Biochemist: The target is the bacterial small ribosomal subunit protein uS9, and the binder is a nanobody.

Target sequence: MADNQYYGTGRRKNSTARVFLRPGSGNIKINNRELNEYFGRETAQMVVRQPLELVEMTEKFDMYITVSGGGTTGQAGAIRHGITRALMQYDEALRGPLRKEGYVTRDARQVERKKIGLHKARKRPQFSKR

Starting nanobody: QVQLVESGGGSAQPGGSLRLSCAVSGSIDLILSAGWFRQAPGKQRELVARIKKYSGTINYADSVKGRFTISRDNGWNTVYLQSNSLKPEDSAVYYCNVRIYDSSIGGRADYWGQGTQVTVSS

Predicted starting complex, target first:
């Protein structure tokens, strides 16, 4: 049984993810499906890959992920949050870059509220096809 | 700021060896990878070898596999390229590259040395 497994949970809106990192070659399984099979939308696939690409670790781990609740955007965010927390369990030195990019915080509204100087709510930008 | 200084270049006979060194100094938040590139006159700069810090992955150009070895000290203060069985086609200016996460700009940045000439007689 492999001893080198790292674990993180992530949450975004109503989505919850459990992320297991095991030594491997970069395979990603979400609810027993490949990343591109689980998320048809390319932007969601990109969100999942972001933490590992930031720190150049895309080929170090195989990821086994379960996710439930919410829609595609919430689930991708929950997964990213869980991957980020698993990476910080692996090596705390990664916290700085991951936090600077906003991957440590599960809720983007919390990050925006801490930015003193933003005056008001702005119209939400359109994303992809929705 | 980050500074890279290459050394160890020079002239070699075919079949000879050179050890290139790259001294890394300055304010470094987090090193992600380091590598060596080379550029011969009239050609594009090409990757020779790269080592990624956290994955441990090392990539070599096909033209140097089995002859060149990239390494570094434990602190990533120096990156090396051991260049064995040198050929005239290895003649080029060799550049050290370090990729870091730089918190002052909020992103990844590549830093380059000024280069060191390697000349293998034909």

How does this design sit on the target?

Structural biologist: Every structure and binding outcome here comes from computation rather than experiment. Numbering runs sequentially along each chain, without an antibody scheme.

The nanobody covers two helical stretches and their adjoining loops. In CDR1, L30 rests on target P97, L32 lies against target V55 and E56, and S33 hydrogen-bonds to that glutamate. In CDR2, K52 forms a salt bridge with target E59, to which S55 and T57 hydrogen-bond, while Y54 meets target M57, L94 and K60. In CDR3, R99 and R108 pair with target E56, and Y101 lies across target L54, P97 and K100.

Biochemist: Is the L32H variant predicted to improve on the starting design?

Structural biologist: No, it is a large step backward. The binder's leucine covers target V55 and E56, and with histidine there is no reliable model of the complex. A polar ring is probably a poor partner for the valine's methyl groups.

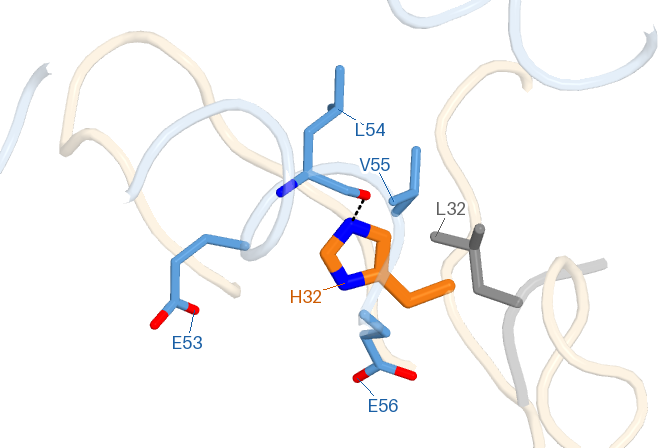
L32H near target E53, L54, V55 and E56, with the old side chain in gray, the new one in orange and the target's residues in blue. Here and below, any dashes link polar atoms that lie close in one sampled model; a bond that most other predictions lack is treated as absent in the text.

Biochemist: Is L30N predicted to bind worse than the starting design?

Structural biologist: Yes, worse. Binder L30 makes a nonpolar contact with the ring of target P97, and the asparagine variant cannot be placed with confidence. Asparagine is similar in size, but its amide needs hydrogen-bond partners, which a proline ring is unlikely to supply.

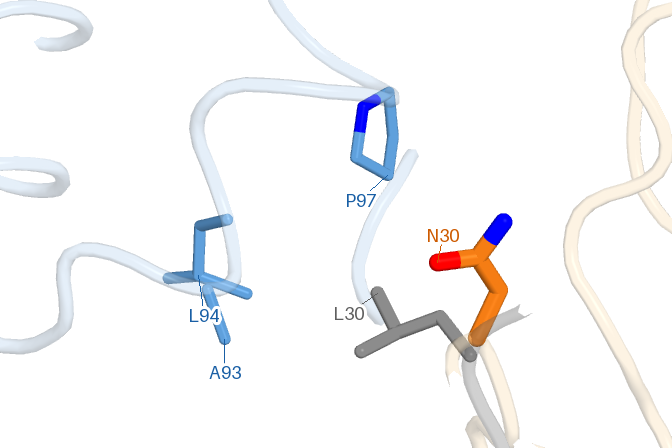
L30N laid onto the earlier design's pose, with target A93, L94 and P97.

Biochemist: Which way does S103G shift the predicted affinity?

Structural biologist: Downward. Binder S103 only grazes target K100, yet the glycine variant has no dependable binding position. So faint a contact hardly explains the loss. Glycine may loosen CDR3, making it costlier to hold in shape.

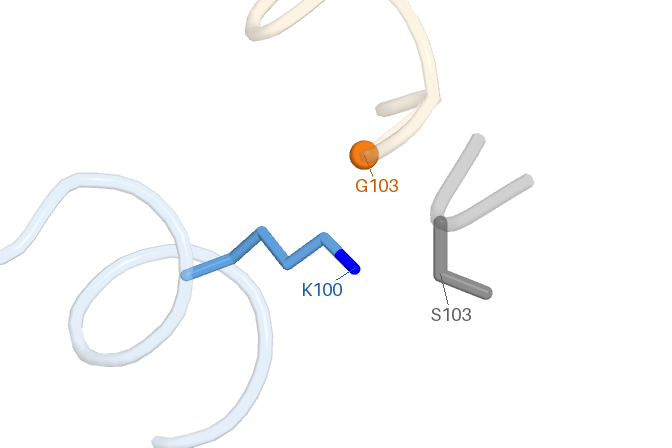
S103G laid onto the earlier design's pose, beside target K100.

Biochemist: Does Y54L make the binder less effective in the prediction?

Structural biologist: Yes, much less. The binder's tyrosine sits against target M57 and L94 and has a backbone hydrogen bond with target K60. With leucine, the placement becomes uncertain. Being hydrophobic seems insufficient here, perhaps because a branched side chain cannot replace a broad, flat ring.

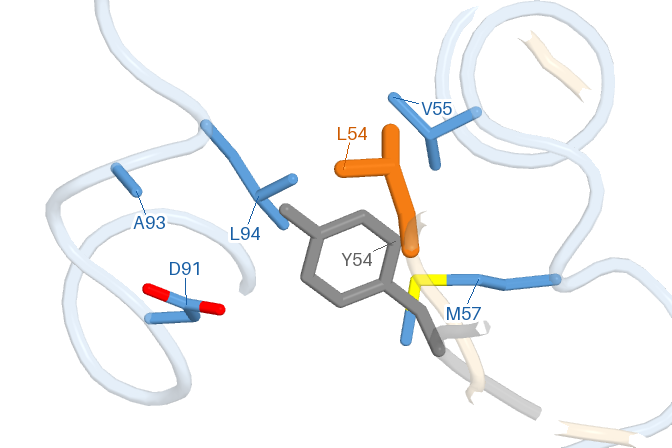
Y54L with target V55, M57, D91, A93 and L94.

Biochemist: How would you characterise the computed effect of R108W?

Structural biologist: Strongly unfavourable. Binder R108 forms a salt bridge with target E56 and hydrogen-bonds to the backbone of target E53. The tryptophan variant yields no trustworthy complex. It likely suffers from losing the positive charge and putting a bulky ring beside an acidic patch.

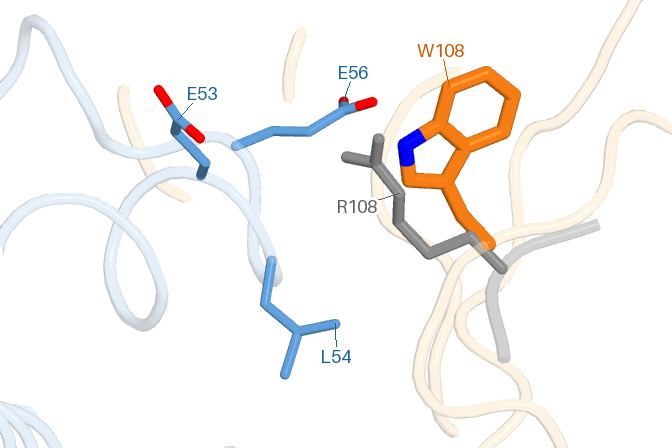
R108W laid onto the earlier design's pose, with target E53, L54 and E56.

Biochemist: Could R108K boost binding?

Structural biologist: Yes, it is predicted to, and this variant becomes the current lead. Lysine keeps both of arginine's polar interactions and also nestles against target L54. Elsewhere, binder S55 trades its packing against target E59 for contact with target M57. The slimmer side chain may let the interface settle a little differently while preserving the charge pair.

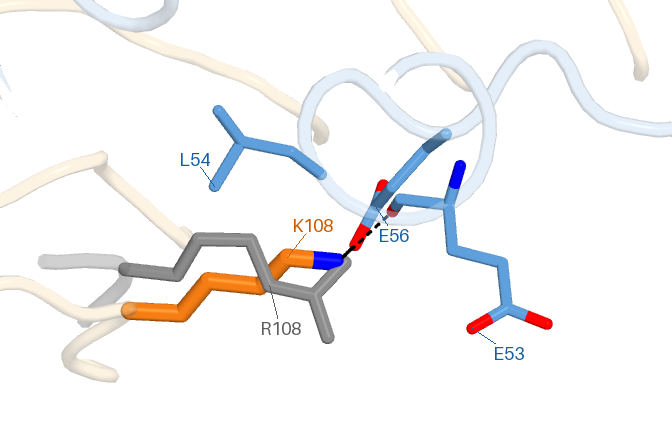
R108K with target E53, L54 and E56.

Biochemist: Is Y54H a predicted improvement on the current lead?

Structural biologist: No, they are roughly equal, so tyrosine stays. Histidine keeps the contacts with target M57 and L94 and adds a backbone hydrogen bond with target Y90, while binder L32 picks up contact with target E56. Those additions bring no clear gain. Still, histidine is tolerated where leucine is not, which suggests that ring shape matters.

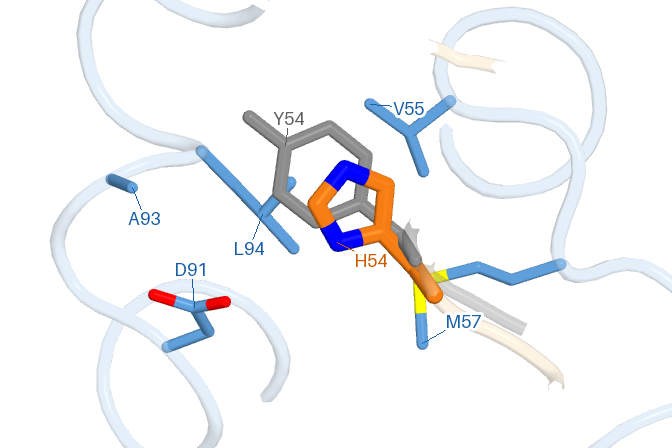
Y54H with target V55, M57, D91, A93 and L94.

Biochemist: Is Y54F expected to bind worse than the current lead?

Structural biologist: No, better, and the swap is carried forward. Like tyrosine, phenylalanine lies against target M57 and L94, but it also reaches D91 and A93 and makes the backbone hydrogen bond with Y90. Histidine makes that bond too, so the wider packing is the likelier explanation. Without the hydroxyl, the ring may fit more closely against this largely nonpolar surface.

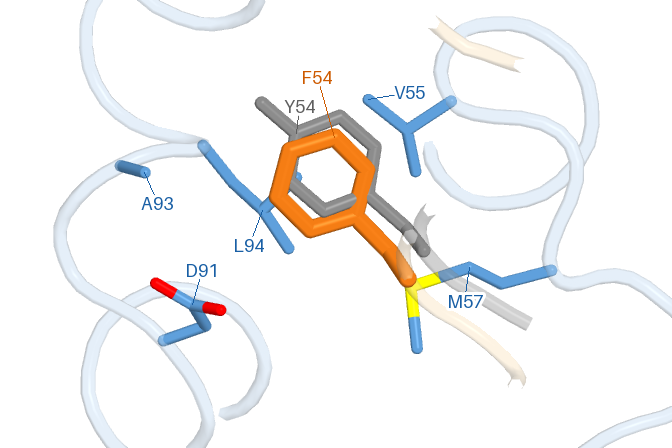
Y54F with target V55, M57, D91, A93 and L94.

Biochemist: In which direction does S103Y move affinity?

Structural biologist: Upward, by prediction, so it joins the current lead. Where the binder's serine just brushes target K100, tyrosine lies over target G96 and P97. Glycine leaves the helix backbone exposed and proline offers a ring to stack on, which plausibly makes a good seat for an aromatic side chain.

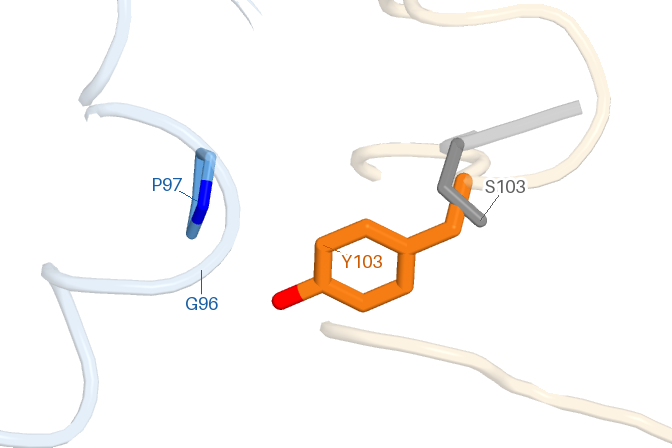
S103Y with target G96 and P97.

Biochemist: Does Y101R leave the modelled binder less effective?

Structural biologist: Yes, by a wide margin. In the current lead, binder Y101 touches target L54, P97, K100 and E101, and hydrogen-bonds to that glutamate. With arginine, no convincing arrangement emerges. It could in principle pair with target E101, but it probably covers the leucine and proline poorly and brings positive charge close to target K100.

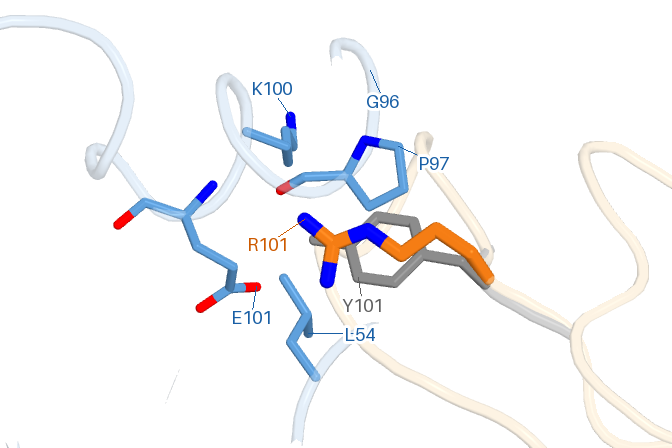
Y101R laid onto the earlier design's pose, with target L54, G96, P97, K100 and E101.

Biochemist: What is the predicted effect of T57I?

Structural biologist: Neutral, and the swap is not kept. Binder T57 now only skims target E59, whereas isoleucine rests against both E59 and K60. These are flexible, charged loop residues, so nonpolar contact with them may be worth little.

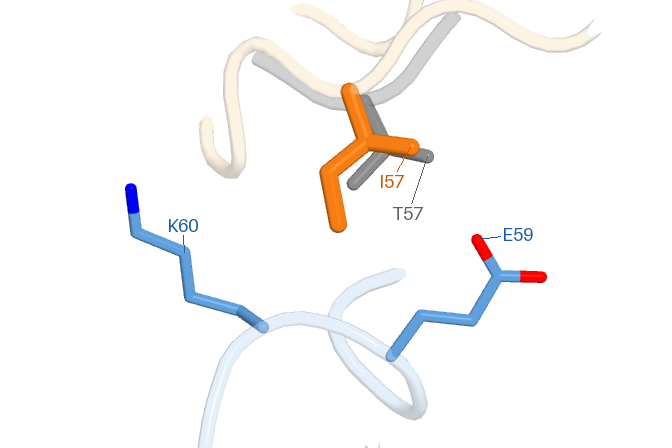
T57I with target E59 and K60.

Biochemist: Could G106Y strengthen binding?

Structural biologist: No, predicted binding falls. The binder's glycine is in marginal contact with target K100 and E101. Tyrosine meets K100 and extends to target K115, L118 and R122, and binder Y103 also gains contact with K100. The added contacts do not explain a loss. Possibly CDR3 needs glycine's backbone freedom here, or the target's tail is costly to pin down.

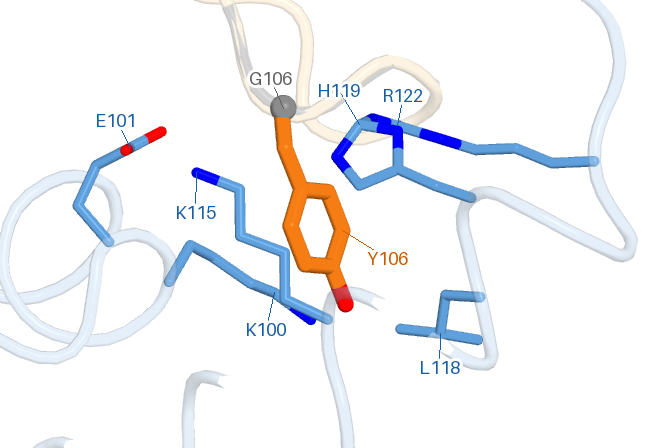
G106Y, with the old binder laid onto the new pose, near target K100, E101, K115, L118, H119 and R122.

Biochemist: Does the reverse swap K108R improve on the current lead in the prediction?

Structural biologist: No, the two are about level, and lysine stays. Arginine keeps the salt bridge with target E56 and the bond to the E53 backbone, but gives up lysine's packing and backbone hydrogen bond with target L54. Lysine's earlier advantage therefore does not show alongside binder F54 and Y103. Positive charge seems to matter more than which residue carries it.

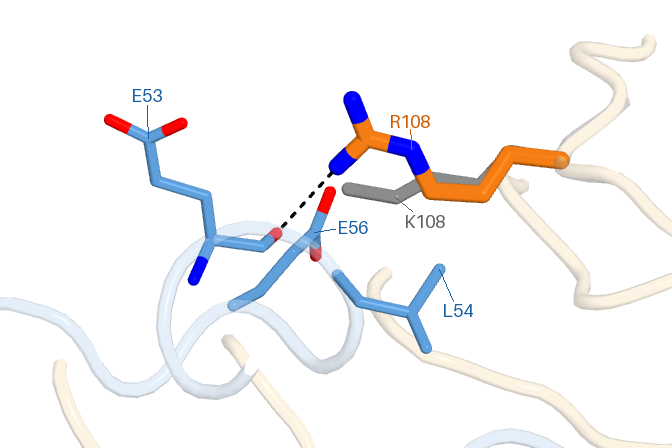
K108R with target E53, L54 and E56.

Biochemist: Is Y103F worse at binding, as modelled?

Structural biologist: Yes, worse. Phenylalanine covers target G96 and P97 as tyrosine does, and even adds a backbone hydrogen bond with target K100, so the contacts leave the drop unexplained. The hydroxyl may suit a partly exposed position. Removing it is favourable at binder position 54, but that lesson does not transfer here.

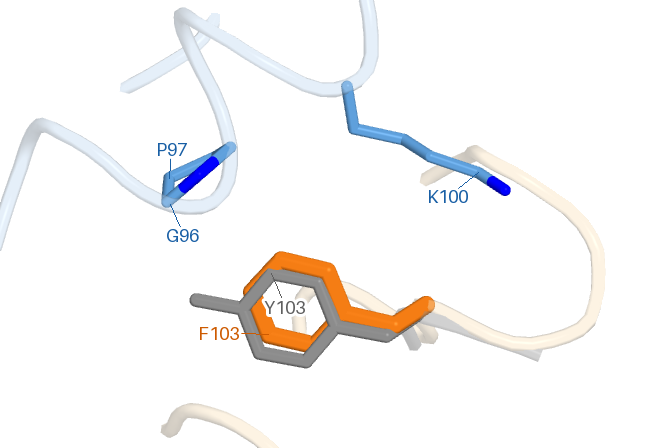
Y103F with target G96, P97 and K100.

Biochemist: Which way is Y101E expected to shift affinity?

Structural biologist: Sharply downward. The binder's tyrosine spans target L54, P97, K100 and E101, and the glutamate variant has no credible placement. An acid might attract target K100, but it could also repel the target's own E101. Since both charges fare badly, the common cause is probably the loss of the ring and its packing.

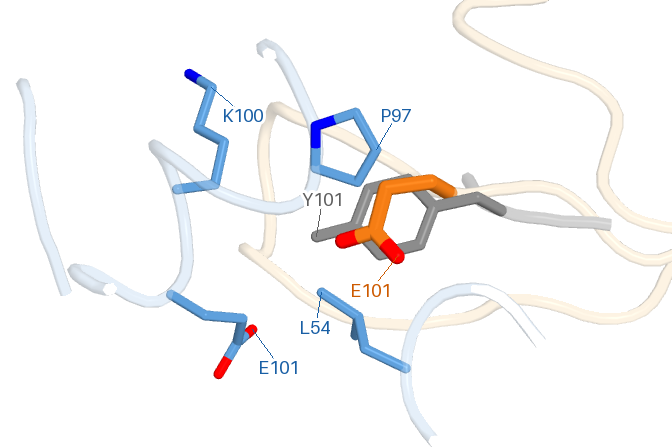
Binder swap Y101E with target L54, P97, K100 and E101.

Biochemist: Does K52N make the binder less effective?

Structural biologist: Yes, the prediction is for weaker binding. Binder K52 runs along target E56 and forms a salt bridge with target E59. Asparagine, shorter and uncharged, makes only a hydrogen bond to the E56 backbone. That seems too little to replace a charge pair on this acidic loop.

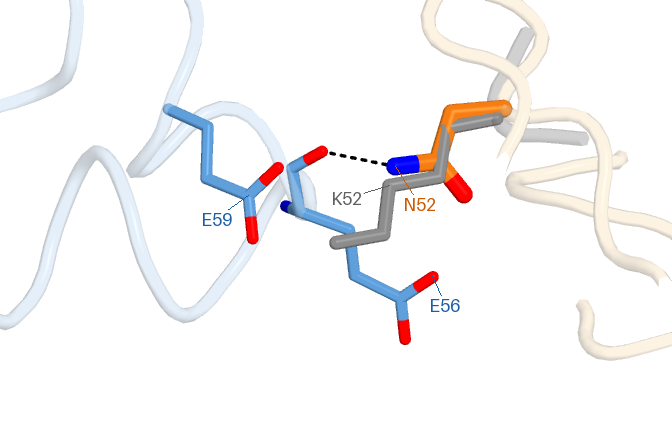
K52N with target E56 and E59.

Biochemist: How would you describe the effect of L32M?

Structural biologist: Unfavourable, as predicted binding suffers. Leucine and methionine both touch target V55, so the contacts alone do not separate them. Methionine is more flexible and may fit less snugly. Together with the histidine variant, this suggests a preference for a compact, branched, nonpolar side chain.

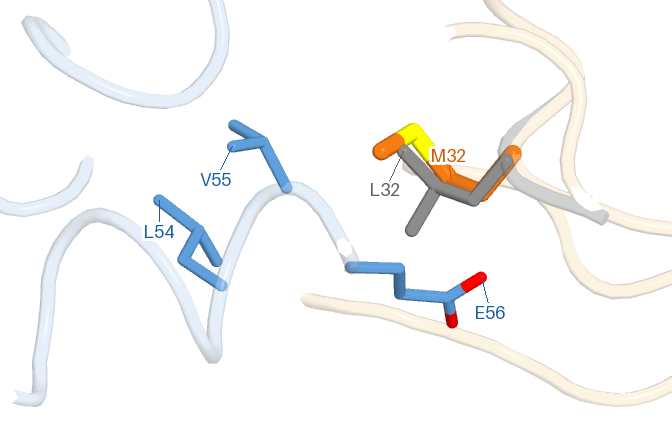
L32M with target L54, V55 and E56.

Biochemist: Which design is best overall?

Structural biologist: The one carrying Y54F, S103Y and R108K. It is predicted to bind far better than the starting design, and its interface is modelled with confidence.

Final nanobody: QVQLVESGGGSAQPGGSLRLSCAVSGSIDLILSAGWFRQAPGKQRELVARIKKFSGTINYADSVKGRFTISRDNGWNTVYLQSNSLKPEDSAVYYCNVRIYDYSIGGKADYWGQGTQVTVSS

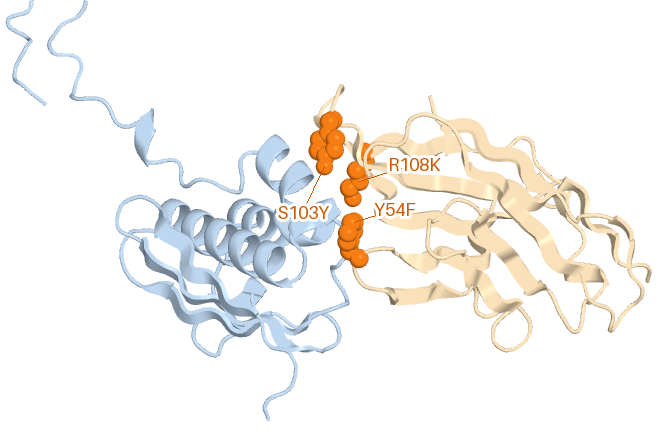
The whole final complex, with the target in pale blue, the binder in pale orange and the side chains that differ from the start as orange spheres.

Biochemist: What does this target want from a binder?

Structural biologist: The predictions favour positive charge facing its acidic loop: lysine at binder position 52 for target E59, and lysine or arginine at binder position 108 for target E56. Binder R99 and S33 also engage that E56, though neither is varied here.

On the neighbouring nonpolar surfaces, they favour aromatic rings. At binder position 54, phenylalanine does best against target M57, A93 and L94. Tyrosine is preferred at binder position 101, between target L54, P97 and E101, and at binder position 103, over target G96 and P97. Leucines at binder positions 30 and 32 cover target P97 and V55.

They argue against polar replacements for those leucines, methionine at binder position 32, giving up the rings at 54 and 101, neutralising 52 or 108, and glycine or phenylalanine at 103. Extra contact alone is no guide either: isoleucine at binder position 57 brings no predicted gain, and tyrosine in place of binder G106 brings a predicted loss.